# Editing a minibinder against a DUF2059 protein

The target was a DUF2059 domain-containing protein from Comamonadaceae.

Target sequence: MHRTLITAIGLFLVSAQLKAAESPQVLADQFVTLLRYEEQYFKYREQCIATQRTVSPSALVAKNPDYFGGIRPGQKNWQVLVAAYEDYFQEACSRPSKSEFLGALSASYAKALSTQQLKAAIAFYSSPTGLALISAHRTATAAVYETWTSINGKHLTEATARFQGEVVRLVQSK

Starting binder: MSEPSLPLKVLLKLLEGGSPEVRRKGLEAYEKSVKEIEKEAKEKGWTPSELEFRIDMKTLELYTKYFWIVMGEQLQ

Modelled complex:
Amino acid sequence: MHRTLITAIGLFLVSAQLKAAESPQVLADQFVTLLRYEEQYFKYREQCIATQRTVSPSALVAKNPDYFGGIRPGQKNWQVLVAAYEDYFQEACSRPSKSEFLGALSASYAKALSTQQLKAAIAFYSSPTGLALISAHRTATAAVYETWTSINGKHLTEATARFQGEVVRLVQSK
Amino acid sequence: MSEPSLPLKVLLKLLEGGSPEVRRKGLEAYEKSVKEIEKEAKEKGWTPSELEFRIDMKTLELYTKYFWIVMGEQLQ
Repeated sequence: MHRTLITAIGLFLVSAQLKAAESPQVLADQFVTLLRYEEQYFKYREQCIATQRTVSPSALVAKNPDYFGGIRPGQKNWQVLVAAYEDYFQEACSRPSKSEFLGALSASYAKALSTQQLKAAIAFYSSPTGLALISAHRTATAAVYETWTSINGKHLTEATARFQGEVVRLVQSK
Repeated sequence: MSEPSLPLKVLLKLLEGGSPEVRRKGLEAYEKSVKEIEKEAKEKGWTPSELEFRIDMKTLELYTKYFWIVMGEQLQ
């Protein structure tokens, strides 16, 4: 007797969900996902972890054998200490969390852009050209950084050597 | 001047990638933290190694905080 009633309730719920999906915040979340900021979060998190690994318990003890109050490689609690240190920077480098990082970005877009602008941006960046630009931008940015680092480093090294040589000449001629 | 600790080296290198304001604030936070920790060390009678450890842990904490601030600037 009430299959029609259940169908009508289902249509109402679908309509409410569609309305919520068009909010600026929901669209901004979709936009942040489309631009692959989750991949950027994990790339940054891995950079944080990699840098903290260079400040290892072994490196600290090598400089100061009493750094951990006598706990050193080969001592009873060394492996427990190393594991605790690893757990620490895994946790530290995960603050913010992925959801906090992406949420801050999407909140900024939701504030800065209208619903109409967000829909247009999503439509463009979902197109073949838009997707190609997202991929190309990451490649181009990486290539520019590599080029500038190489070129600038060489020029700086050469300029430094010339100035050092001039200082040596001046000191010797005094 | 003495060579910076390994934690301070990584913090300073990170801050070089930040805006002038982020660099200034990061250095100010480091200096304030060291001063507070040195005061606590005096009050609690920490050994030199205990003092070094606590400064280094705070420096790594600041590295993590400013890592995400500097990375956030570079997204722009």

None of these binders was made or assayed, so every structure and binding effect is a prediction.

1. The first step combined F67Y and M71E, and the design was predicted to bind much more weakly. On the binder's third helix, Phe67 had rested against the target's Tyr44, Gln47 and Cys48, with Met71 also on Tyr44. Afterward the binder could not be placed reliably. A hydroxyl or a carboxylate may have been costly to bury here, but their effects could not be separated. The start remained the parent sequence.

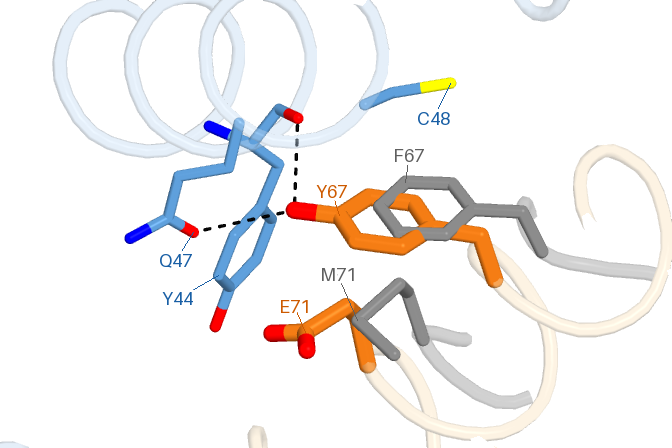
F67Y and M71E, with old side chains in gray, new ones in orange, and the target's Tyr44, Gln47 and Cys48 in blue. Each close-up shows one of several predicted models, with close polar atoms joined by dashes; some don't hold up in repeat predictions, and the text doesn't count them.

2. E52V, near the start of the third helix, was predicted to be harmless but no help. Glu52 had hydrogen-bonded to the target's Asn64 and leaned on its Tyr67, whereas valine only grazed that ring. Those contacts apparently contributed little, and the edit was not kept.

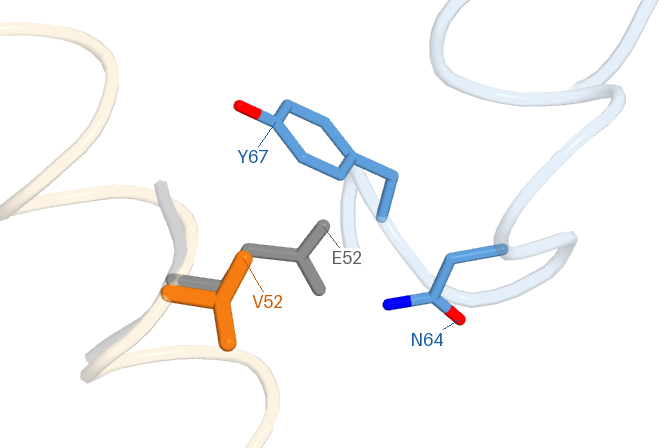
E52V beside the target's Asn64 and Tyr67.

3. With Y63F, the design was predicted to bind more tightly and became the parent sequence. The ring, midway along the third helix, stayed against the target's Thr51 and Gln52 but lost its hydrogen bond to Thr51. The bond from the binder's Thr64 to Gln52 went too. The site probably valued the ring itself, since a partly buried hydroxyl can cost more in lost hydration than its bond repays.

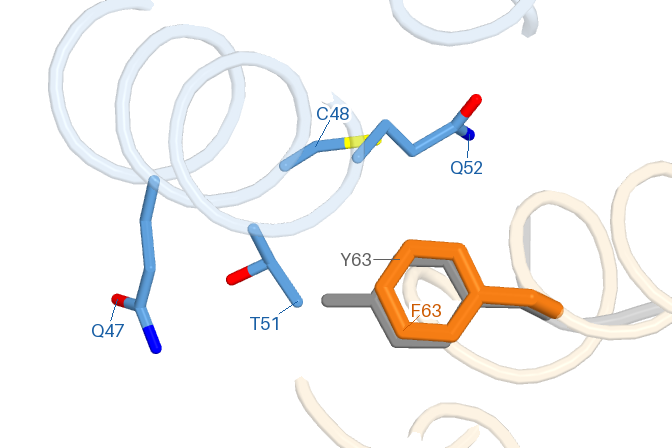
Y63F with the target's Gln47, Cys48, Thr51 and Gln52.

4. E52I, M71Y and Q74I, all on the third helix, were together far inferior by the score and were dropped. Ile52 gave up the glutamate's contacts with the target's Asn64 and Tyr67. Tyr71 kept methionine's contact with the target's Tyr44, reached its Tyr145 and hydrogen-bonded to its Gln47. Ile74 also met Tyr145, where glutamine had had no lasting partner. The contacts did not explain so large a decline.

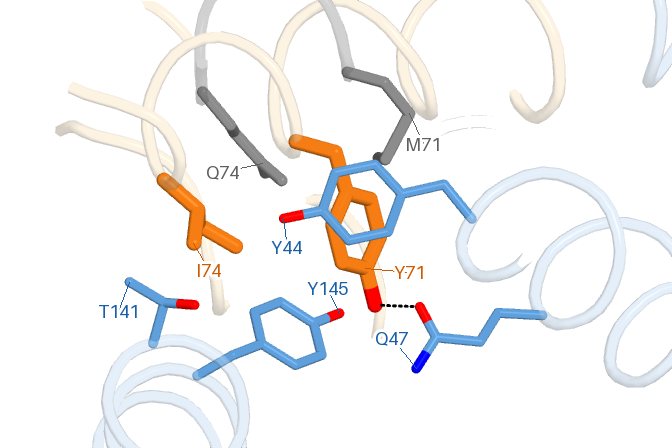
M71Y and Q74I near the target's Tyr44, Gln47, Thr141 and Tyr145.

5. L6Y, on the first helix, was predicted to be harmful. Leucine had touched the target's Val55, and tyrosine added Thr54. Elsewhere the binder's Ser49 met the target's Asp66, and its Thr64 recovered the bond to the target's Gln52. Despite these additions, a compact aliphatic side chain perhaps suited the site better than a broad ring. Leucine stayed.

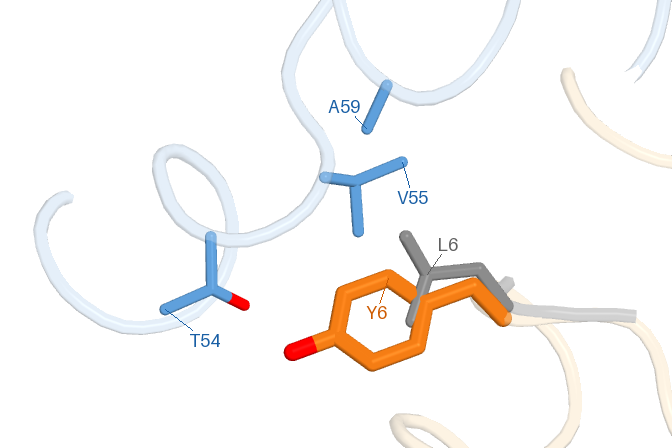
L6Y with the target's Thr54, Val55 and Ala59.

6. The pair E61Q and W68V was predicted to be very harmful and was discarded. On the third helix, Glu61 had only brushed the target's Tyr88. Trp68, however, had nestled among the target's Tyr41, Tyr44, Arg45, Pro96 and Phe101 and hydrogen-bonded to the backbone of Arg95. No dependable binding mode remained. Losing the indole was the likelier cause, as valine could neither fill its space nor make its bond, though that edit was not tried alone.

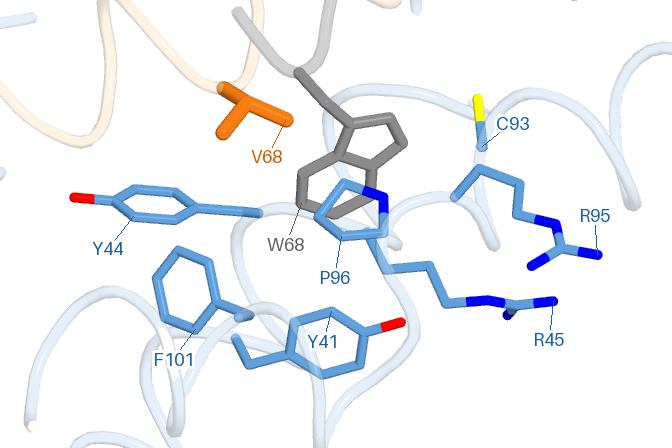
W68V among the target's Tyr41, Tyr44, Arg45, Arg95, Pro96 and Phe101.

7. L6F and F53L gave a design predicted to bind more weakly, and neither was kept. Phe6 retained the target's Val55 and added Ala59, while Leu53, on the third helix, met the target's Tyr67 and Phe68 just as phenylalanine had. Either the added ring at position 6 or the loss of aromatic packing at 53 could have been responsible.

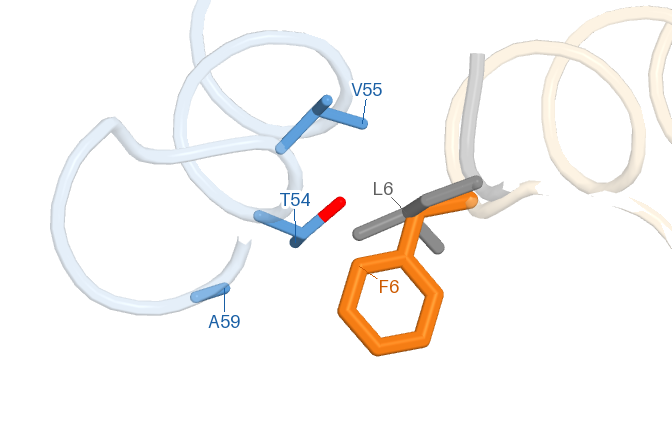
L6F beside the target's Thr54, Val55 and Ala59.

8. L14V with M71K was superior by the score, and both entered the parent sequence. Position 14, on the first helix, had no stable contact with the target before or after. Lys71 lay on the target's Tyr44, as methionine had, and added a hydrogen bond to Gln47. The binder's Phe63 also reached the target's Cys48, and its Thr64 again bonded to Gln52 across the interface. Lysine's hydrocarbon stem and polar tip plausibly suited the site, although L14V may have contributed indirectly.

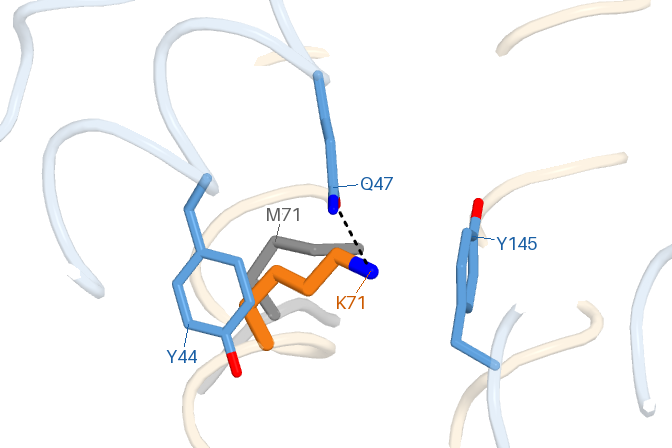
M71K with the target's Tyr44, Gln47 and Tyr145.

9. K25E on the second helix and G72A on the third left predicted binding about the same. Neither position engaged the target in either form, which probably explained why even a charge reversal was tolerated. The binder's Phe63 lost touch with the target's Cys48 at no evident cost. The parent sequence stood.

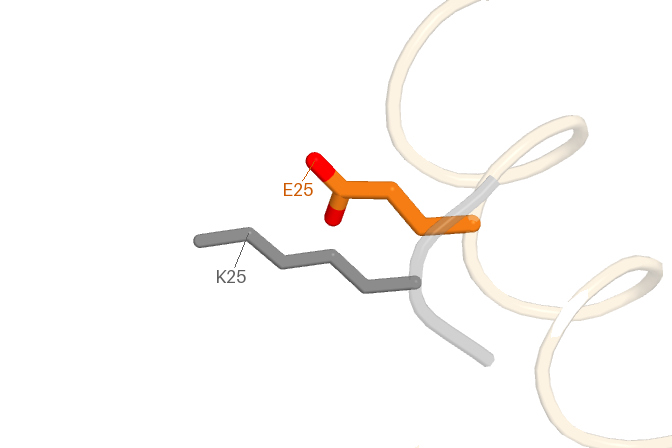
K25E, with no target residue near enough to draw.

10. G17Q, on the first helix, was predicted to be neutral and was not adopted at this step. Glutamine, like glycine, found no steady partner on the target. The contact between the binder's Phe63 and the target's Cys48 again disappeared, suggesting that it was marginal.

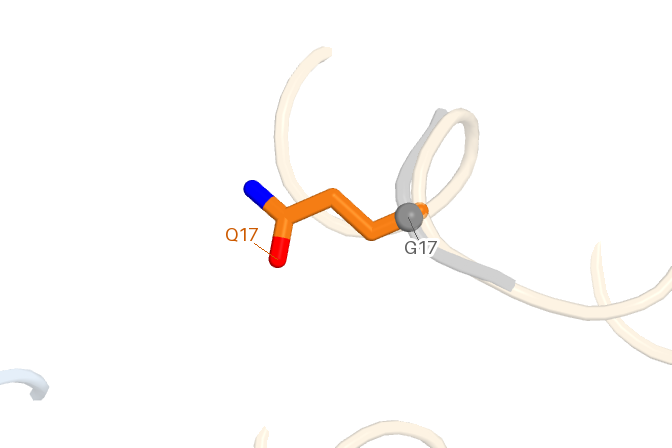
G17Q, with no target residue within drawing distance.

11. G17Q, T64V and F67W together were predicted to be helpful, and all three joined the parent sequence. Gln17 still made no lasting contact. Val64 gave up threonine's bond to the target's Gln52, kept Ala92 and added Cys48 and Cys93. Trp67 preserved phenylalanine's packing against the target's Tyr44, Gln47 and Cys48 and hydrogen-bonded to the Tyr44 backbone. Farther off, the binder's Leu12 and Leu27 reached the target's Phe163, and Leu12 its Gln164, while Phe53 lost the target's Phe68 and Lys71 its bond to the target's Gln47. A nonpolar valine in a nonpolar niche and a ring able to donate a hydrogen bond were both plausible gains, but neither was isolated.

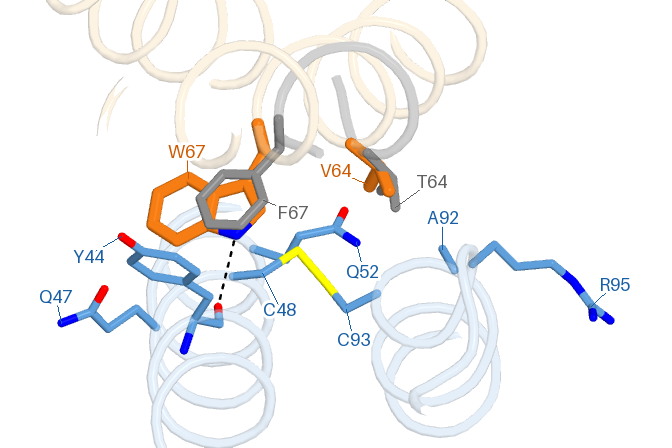
T64V and F67W with the target's Tyr44, Gln47, Cys48, Gln52, Ala92 and Cys93.

12. K71E alone gave a design predicted to bind far more weakly, so lysine stayed. Glutamate still touched the target's Tyr44, but the binder's Leu12 and Leu27 lost their contacts around the target's Phe163. The binder's Phe53 and Trp68 regained the target's Phe68 and Arg95 backbone, respectively. Since methionine and lysine had both been accommodated, negative charge seemed unwelcome here, consistent with step 1, though the local contacts did not show why.

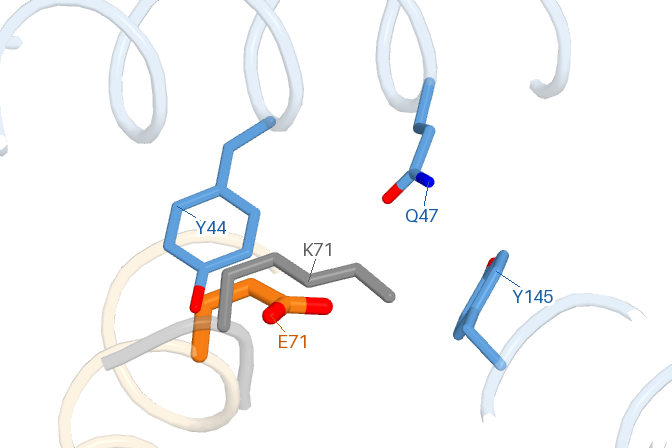
K71E near the target's Tyr44, Gln47 and Tyr145.

13. Three edits on the first helix, L6F, V10I and L15Y, were inferior by the score and were set aside. By then Leu6 touched the target's Val55, Ala59, Leu60 and Lys63, and phenylalanine lost Leu60. Ile10 added the target's Gln52 to valine's partners, Thr51 and Val55, while position 15 stayed out of contact. The binder's Leu27 and Leu60 parted from the target's Phe163 and Val55, respectively, although Phe53 and Trp68 made the same gains as in step 12. The extra bulk may have disturbed how the helices sat.

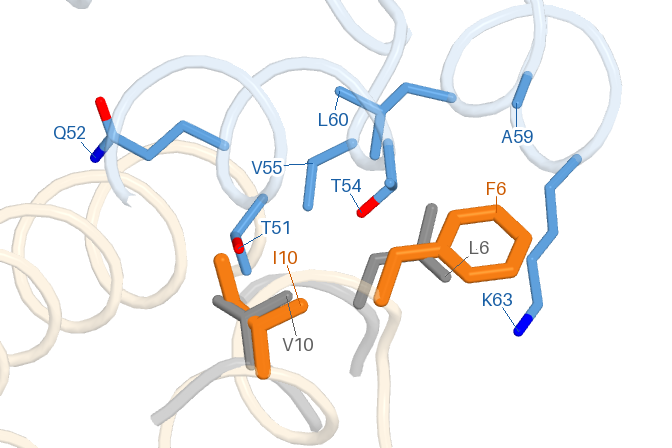
L6F and V10I with the target's Thr51, Gln52, Val55, Ala59, Leu60 and Lys63.

14. L6H and F63V were predicted to be strongly harmful and were not retained. His6 hydrogen-bonded to the backbone of the target's Thr54 and kept Val55, but lost Ala59, Leu60 and Lys63. Val63 scarcely reached the target's Thr51, where the ring had covered both Thr51 and Gln52. The binder shifted, and its Leu12 and Leu27 left the target's Phe163. Both edits probably eroded nonpolar packing, in unknown shares.

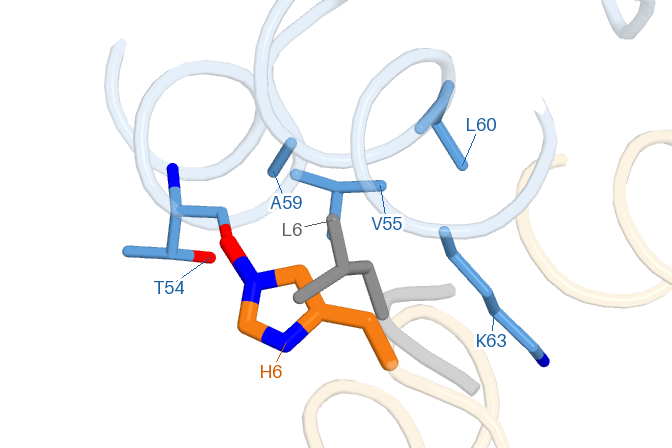
L6H beside the target's Thr54, Val55, Ala59, Leu60 and Lys63.

15. With V34L and W67V, the design was predicted to bind much more weakly, leaving the parent sequence unchanged. Position 34, on the second helix, had no steady target partner either way. Val67 lost all of tryptophan's contacts with the target's Tyr44, Gln47 and Cys48. The binder moved, separating its Leu6, Val10 and Leu12 from the target's Ala59, Thr51 and Gln164, respectively. Removal of the large ring was the likelier cause, though V34L may have altered the binder's own packing.

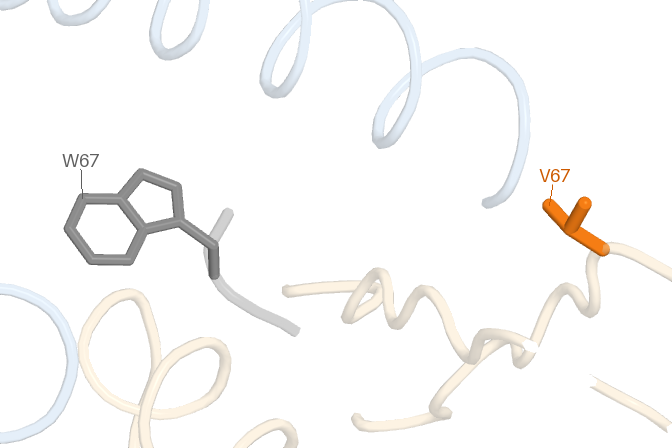
W67V, with the old binder superimposed on the new pose and no target residue close enough to draw.

The best design came from step 11. It carried L14V, G17Q, Y63F, T64V, F67W and M71K, had a confidently modelled interface, and was predicted to bind far more tightly than the start.

Final binder: MSEPSLPLKVLLKVLEQGSPEVRRKGLEAYEKSVKEIEKEAKEKGWTPSELEFRIDMKTLELFVKYWWIVKGEQLQ

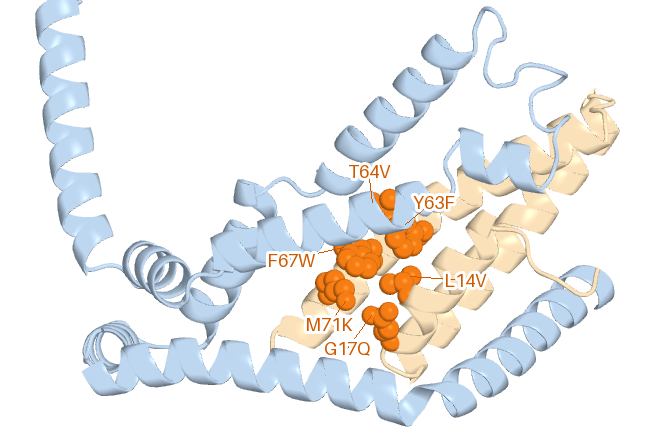
The final complex, with the target in pale blue, the binder in pale orange, and side chains that differ from the start as orange spheres.

The predictions favored an interface carried by large rings on the binder's third helix: Phe63, without a hydroxyl, against the target's Thr51 and Gln52, Trp67 against its Tyr44, Gln47 and Cys48, and Trp68 in the site lined by its Tyr41, Pro96 and Phe101. Around these, the preferred design had a small nonpolar Val64 and a long, positively charged Lys71. The binder's Leu75, never varied, extended the packing to the target's Tyr37 and Leu105. On the first helix, aliphatic Leu6 and Val10 covered the target's Val55, while the binder's Leu12 and second-helix Leu27 met the target's Phe163 and Val167.

The predictions argued most directly against glutamate at binder position 71 and tyrosine at 6. From combined edits, they also disfavored other rings at 6 and shrinking 63, 67 or 68 to valine. Overall, they seemed to reward nonpolar side chains sized to their sites more reliably than added contacts or hydrogen bonds.